Editing a minibinder against a bacterial 2OG-Fe(II) oxygenase

A lysine in one loop of this bacterial 2OG-Fe(II) oxygenase meets the starting minibinder with both its side chain and its backbone. All structures and outcomes here are computed predictions, not laboratory measurements.

Target sequence: MPLSPEFTSQFADQLLSMPGAEVYLLPEFIPVEEQLVLWRALEQEVAWRQEEIKLFGKSIPQPRLTAWYGDEGKSYTYSGLTWQPLPWLPILSQLREKLLETTGISFNSVLLNLYRNGQDSMGWHADDEPELGKNPVIASISLGQERSFHFRHRTQTGLKEKLLLSSGSLLLMAGETQHHWQHQVPKSAKPLEPRINLTFRVIH

Starting binder, 82 residues: MILDDEFLDEELINIFIKRNEKIIEEIAEYVYELPDYSEKSIKKLLKFLYKNGFSVKEAIIIFDYFYEDDFEDLIKKFYEKQ

Predicted structure:
């Protein structure tokens, strides 16, 4: 799924230098004056829950809270479980529309992550599930606490990128990024405040 | 300034982690169950790593896998007492 020539021309200066990837970082995609109102609405309206996974017969809580919204029937499978999205909230549809206006992409799914403090994290992974297609476009909006966001190349050792994702920023991953790179939100011993991440995807 | 946070060989880190993918999942379970970053809690993880035969260098790589923070001095001190 290629980004339009209009987008790539307009945001050429925002393209990160990452071999085999197409990654844009747009600061203040959500204007500063809108961020607190958006934060409070998400905190109040989103159906936050802590999922658990089982390893060696133990249930282990994921180190974050999550919620998933999307179009009816756009399911997601992880660890042999198929999850169904909740219906879109108006506030999430507004962000989807803003992304459509900016990227030309009609996202049909959003996974929200709440990192309550530095102990919350997301381990190394790629967004490479078959349901996302060959070259998925992933739009990641951040709110609240600035957090480290790390990339590493899947096969070329020594290639890495470390970013700070500030409140209101959009990280857009496209092209072959998920084929060649993994990403994570590492744990931090610093006394961090909460962060919300909204990850928009197209489920086929 | 002693900025050797890149001193860990990233090639070695990636190779090590791929080689130990299954044990890394077990370590992840342990890390996710830690209640805080107190010395007591970090020492529990270090005892687990030592018991499973990880060297000081490997323990540093494992901590760098999960944390953005530098635990190298704490790790070295723990291993010196073993």
């Amino acid at each position: 799924m290629p980004l339009s020539p209009e987008f790539t021309s307009q945001f050429a200066d925002q393209l990160l230098s990452m071999p085999g990837a197409e990654v844009y970082l747009l600061p203040e995609f959500i204007p500063v004056e809108e961020q607190l109102v958006l934060w409070r609405a998400l905190e109040q309206e989103v159906a936050w829950r802590q999922e658990e996974i089982k390893l060696f017969g133990k249930s282990i809580p994921q180190p974050r809270l999550t919620a998933w919204y999307g179009d009816e029937g756009k399911s997601y499978t992880y660890s042999g479980l198929t999850w169904q999205p909740l219906p879109w909230l108006p506030i999430l549809s507004q962000l989807r529309e803003k992304l459509l206006e900016t990227t030309g992409i009609s996202f049909n799914s959003v996974l929200l992550n709440l990192y309550r403090n530095g102990q919350d994290s997301m381990g190394w992974h790629a967004d490479d599930e078959p349901e996302l297609g060959k070259n998925p476009v992933i739009a990641s909006i951040s709110l609240g606490q600035e957090r480290s966001f790390h990339f590493r190349h899947r096969t070329q050792t020594g290639l890495k990128e470390k970013l700070l994702l500030s409140s209101g920023s959009l990280l857009l991953m496209a092209g072959e990024t998920q084929h060649h790179w993994q990403h994570q939100v590492p744990k931090s011993a610093k006394p961090l405040e909460p962060r919300i991440n909204l990850t928009f995807r197209v489920i086929h | 300034m002693i900025l050797d946070d890149e001193f860990l060989d990233e090639e070695l880190i990636n190779i090590f982690i791929k080689r130990n993918e299954k044990i890394i999942e077990e370590i992840a379970e342990y890390v996710y169950e830690l209640p805080d970053y107190s010395e007591k809690s970090i020492k529990k993880l270090l005892k687990f790593l030592y018991k499973n035969g990880f060297s000081v260098k490997e323990a540093i790589i494992i901590f760098d896998y999960f944390y953005e923070d530098d635990f190298e001095d704490l790790i070295k001190k723990f291993y010196e007492k073993q």

That lysine is the target's Lys187. Each step edits the best design so far and is compared with it.

Step 1. Binder loop residue Tyr37 rests against the target's Gln119 and Ala189. Carrying Tyr37→Val, the binder is predicted to bind far better. Valine keeps those partners and adds Ser188, while binder Val31 gains a backbone hydrogen bond to Gln119 and binder Asp9 reaches Arg152. The smaller side chain probably lets the loop sit closer. The edit is kept.

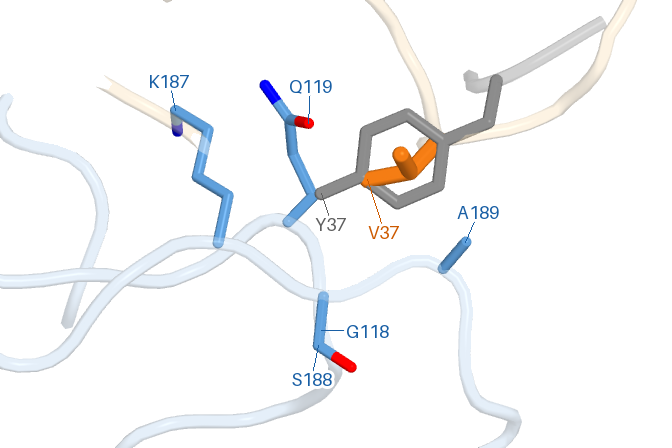
Tyr37→Val near target Gln119, Ser188 and Ala189, with the old side chain gray, the new one orange and target residues blue. These views use one predicted model apiece and draw its polar contacts as dashes; a bond that most other predictions lack is treated as absent in the text.

Step 2. Ala28, in the binder's first helix, touches the target's Leu55 and Phe56. The prediction for Ala28→Tyr is essentially unchanged binding. The ring meets the same residues, so its bulk seems to add nothing useful. Alanine stays.

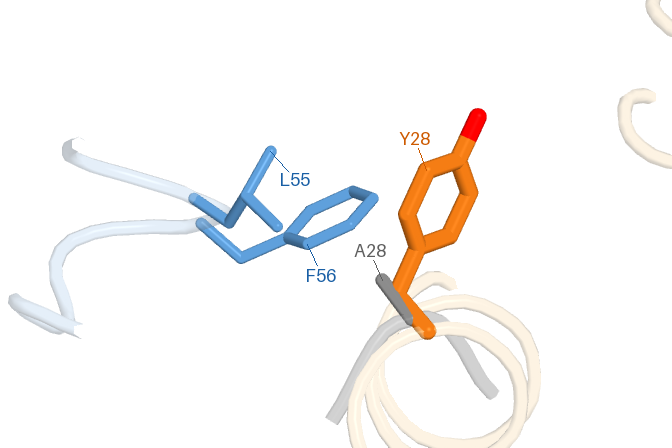
Ala28→Tyr beside target Leu55 and Phe56.

Step 3. Further along that helix, Tyr32 lies against the target's Leu55, Ile60 and Pro63. With Tyr32→His, predicted binding improves. Histidine gives up Leu55 but hydrogen-bonds to Lys187, and the binder shifts, bringing this helix against Phe56, Thr157 and Gly158 while Asp9 leaves Arg152. A compact polar ring may suit this border between hydrophobic and charged surface. The edit is kept.

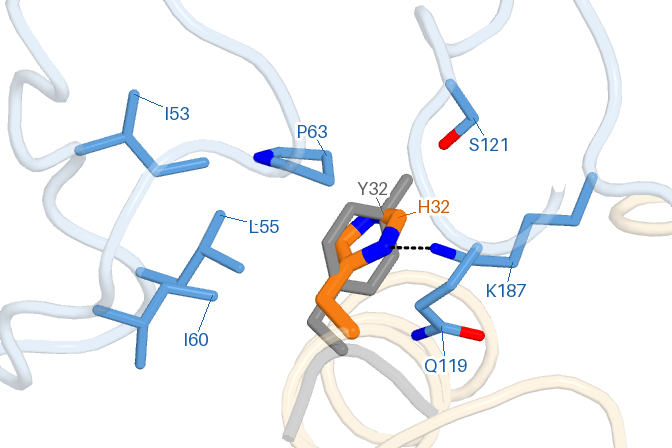
Tyr32→His among target Leu55, Ile60, Pro63 and Lys187.

Step 4. Binder loop residue Glu68 hydrogen-bonds to the target's Ser148 and Ser188, touches Pro186, pairs backbones with Lys187 and forms a salt bridge with Lys190. When you put Glu68→Phe into the binder, predicted affinity falls sharply. No reliable bound arrangement emerges, plausibly because a bulky nonpolar ring cannot replace the carboxylate's bonds. Glutamate stays.

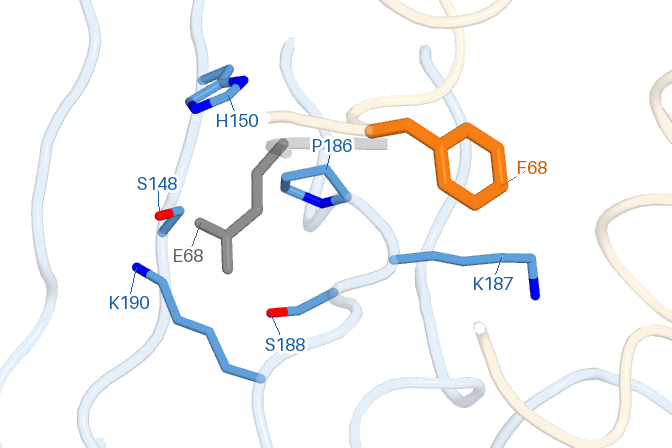
Glu68→Phe overlaid on the earlier design's pose, near target Ser148, Ser188 and Lys190.

Step 5. Next door, Asp69 sits against the target's Ser188 and Ala189 and hydrogen-bonds to the latter's backbone. For the Asp69→Gln variant, predicted affinity falls. Glutamine keeps these contacts and adds a hydrogen bond to Ser188, but binder Glu68 loses its salt bridge to Lys190. The longer side chain may disturb its neighbour. Aspartate stays.

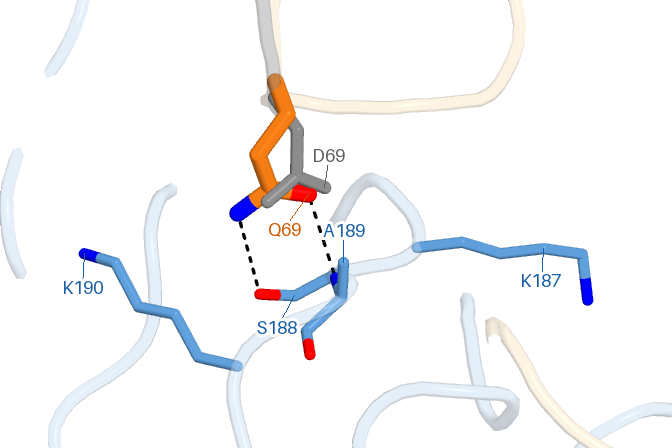
Asp69→Gln beside target Ser188, Ala189 and Lys190.

Step 6. Glu68→Gln removes the charge from the binder side chain that reaches the target's Ser148, Ser188 and Lys190. Carrying it, the binder is predicted to bind worse. Packing and backbone pairing survive, but the serine hydrogen bonds and salt bridge vanish, suggesting that shape alone is not enough. The edit is dropped.

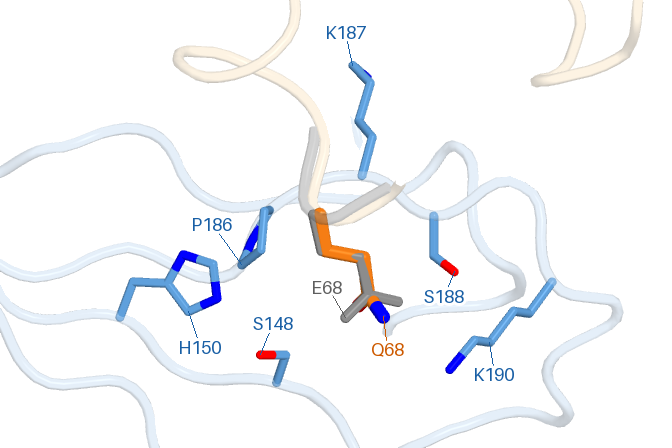
Glu68→Gln near target Ser148, Ser188 and Lys190.

Step 7. Asp69→Glu lengthens the binder acid lying against the target's Ser188 and Ala189. The prediction is reduced binding. Like glutamine, glutamate adds a hydrogen bond to Ser188 while the Glu68 salt bridge is lost, and binder Asn14 also leaves Thr157. Since the charge is preserved, length is the likelier problem. Aspartate stays.

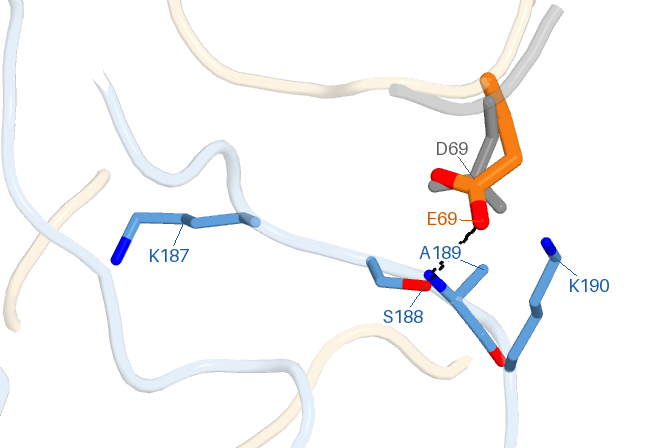
Asp69→Glu beside target Ser188, Ala189 and Lys190.

Step 8. Binder loop residue Leu34 hydrogen-bonds through its backbone to the target's Gln119. With Leu34→Met, predicted binding worsens. Methionine only grazes Gln119, and the binder moves, trading first-helix contacts with Thr157 and Gly158 for others. Leucine's branched shape may help hold the loop's backbone in place. The edit is dropped.

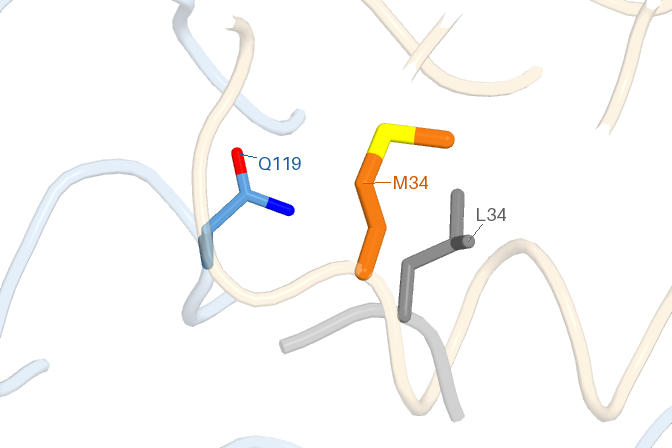
Leu34→Met beside target Gln119.

Step 9. Binder Lys22, in the first helix, touches the target's Phe56, while Tyr65, in the third, lies on Trp124 and makes backbone hydrogen bonds to it and Gln184. When you put in Lys22→Glu and Tyr65→Asp together, predicted affinity falls. Glu22 still touches Phe56, and Asp65 hydrogen-bonds to Trp124 and forms a salt bridge with Arg152. However, the Gln184 bond and the packing on Trp124 go, and the binder shifts off Thr157 and Gly158. These losses may outweigh the gain, though neither edit can be singled out. Both are dropped.

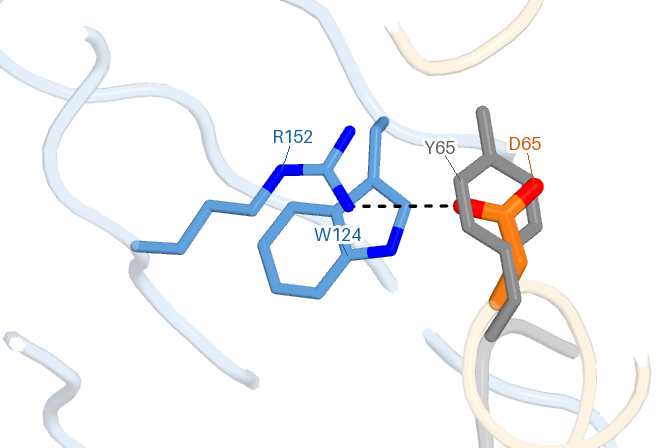
Tyr65→Asp beside target Trp124 and Arg152.

Step 10. In the binder's first helix, Ile24 has no lasting target contact, and Glu29 forms a salt bridge with the target's Lys58. For the variant with Ile24→Leu and Glu29→Leu, predicted affinity stays about level. Leu24 remains out of contact, while Leu29 lies against Lys58 and Ile60, so hydrophobic packing may offset the lost charge pair. Neither edit is kept.

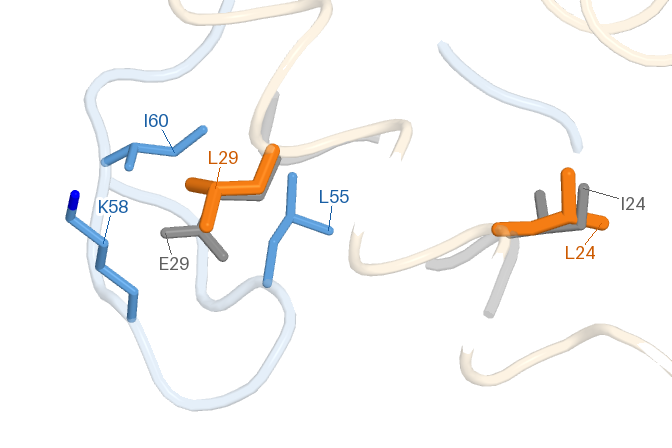
Glu29→Leu and Ile24→Leu, with target Leu55, Lys58 and Ile60.

Step 11. Glu68→Leu places a branched hydrocarbon where the binder's acid bonds to the target's Ser148, Ser188 and Lys190. Carrying it, the binder is predicted to bind far worse. As with phenylalanine, the model finds no convincing complex, which points to lost polarity more than ring bulk. Glutamate stays.

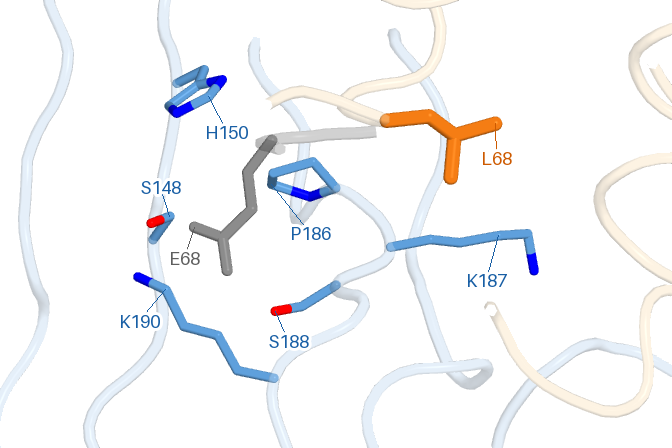
Glu68→Leu overlaid on the earlier design's pose, near target Ser148, Ser188 and Lys190.

Step 12. Glu68→Asp keeps the binder's charge among those same serines and lysine but shortens the side chain. The prediction is reduced binding. Aspartate hydrogen-bonds to the target's Ser148 and His150 and retains the backbone pairing, yet misses Ser188 and Lys190. The position apparently needs reach as well as charge. The edit is dropped.

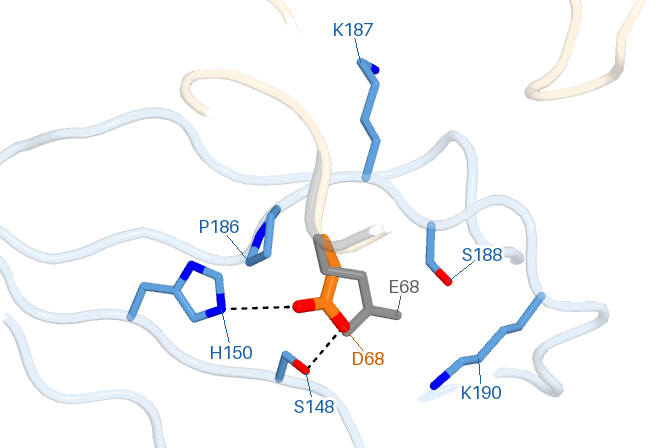
Glu68→Asp near target Ser148, His150, Ser188 and Lys190.

Step 13. Binder Glu33, at the end of the first helix, touches the target's Ile60, and Tyr65 contacts Trp124 and Gln184. With Glu33→Ser and Tyr65→Glu together, predicted binding improves. Ser33 makes no persistent contact. Glu65 loses the backbone hydrogen bonds but forms a salt bridge with Arg152 while still lying on Trp124. Its extra length over aspartate may allow both, although each acid comes with a different companion edit, so the credit cannot be assigned. Both edits are kept.

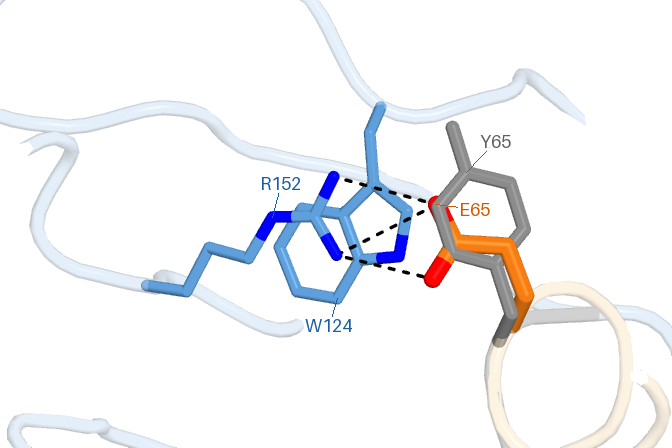
Tyr65→Glu beside target Trp124 and Arg152.

Step 14. Leu34→Lys adds a charge at the binder residue whose backbone bonds to the target's Gln119. When you put it in, predicted affinity falls sharply. No dependable pose is found. A backbone contact does not itself explain this, but the methionine result also suggests that leucine supports the loop's shape. Leucine stays.

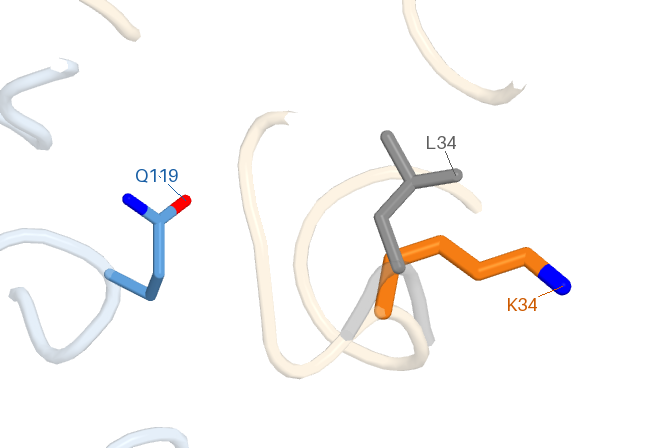
Leu34→Lys beside target Gln119.

Step 15. Binder Glu25 touches the target's Phe56, and His32 lies on Ile60 and Pro63 while hydrogen-bonding to Lys187. For the variant with Glu25→Gln and His32→Tyr, predicted affinity falls. Gln25 still meets Phe56. Tyrosine spreads onto Ile53 and Leu55 but loses the hydrogen bond. That loss is a likely cause given step 3, though Gln25 may contribute. Both edits are dropped.

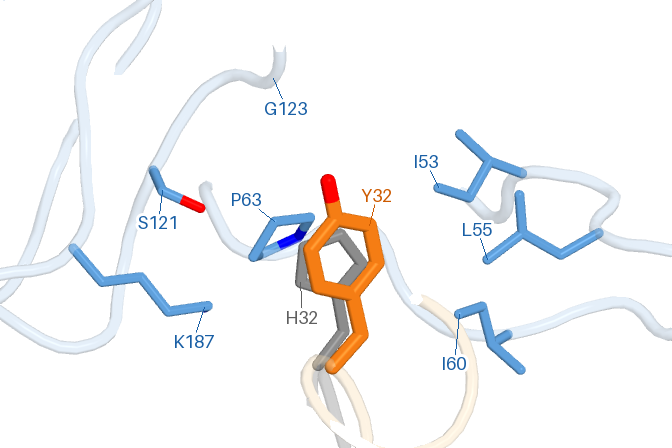
His32→Tyr among target Ile53, Leu55, Ile60, Pro63 and Lys187.

The best design overall comes from step 13 and carries Tyr32→His, Glu33→Ser, Tyr37→Val and Tyr65→Glu. It is predicted to bind far better than the start, with a confidently modelled interface.

Final binder: MILDDEFLDEELINIFIKRNEKIIEEIAEYVHSLPDVSEKSIKKLLKFLYKNGFSVKEAIIIFDEFYEDDFEDLIKKFYEKQ

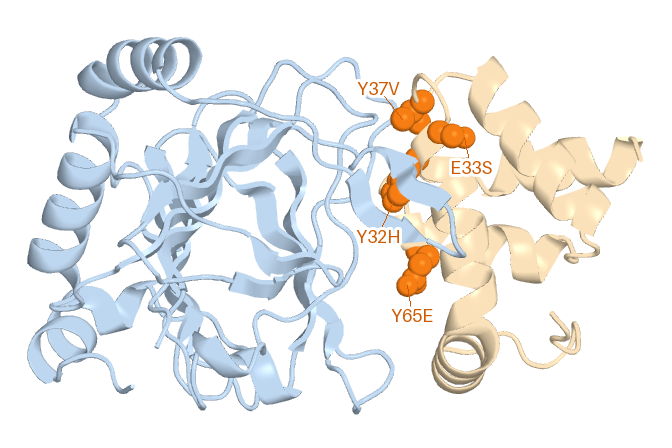
The final complex, with the target pale blue, the binder pale orange and side chains that differ from the start as orange spheres.

The predictions favor a binder that fits closely along the target loop around Lys187, pairing backbones with it through binder Phe66 and Glu68. Position 68 wants glutamate to reach the target's Ser148 and Ser188, although its Lys190 salt bridge is absent from the final model. Beside it, position 69 wants the short aspartate.

Elsewhere on the binder, the predictions favor compact valine at 37, histidine at 32 to bond with Lys187, and leucine at 34, whose backbone meets Gln119. Glutamate at 65, between the target's Trp124 and Arg152, is favored in combination with serine at 33. Extra hydrophobic bulk at 28 or 29 shows no predicted benefit. Above all, avoid nonpolar side chains at 68 and lysine at 34, and also avoid shortening or neutralizing Glu68 or lengthening Asp69.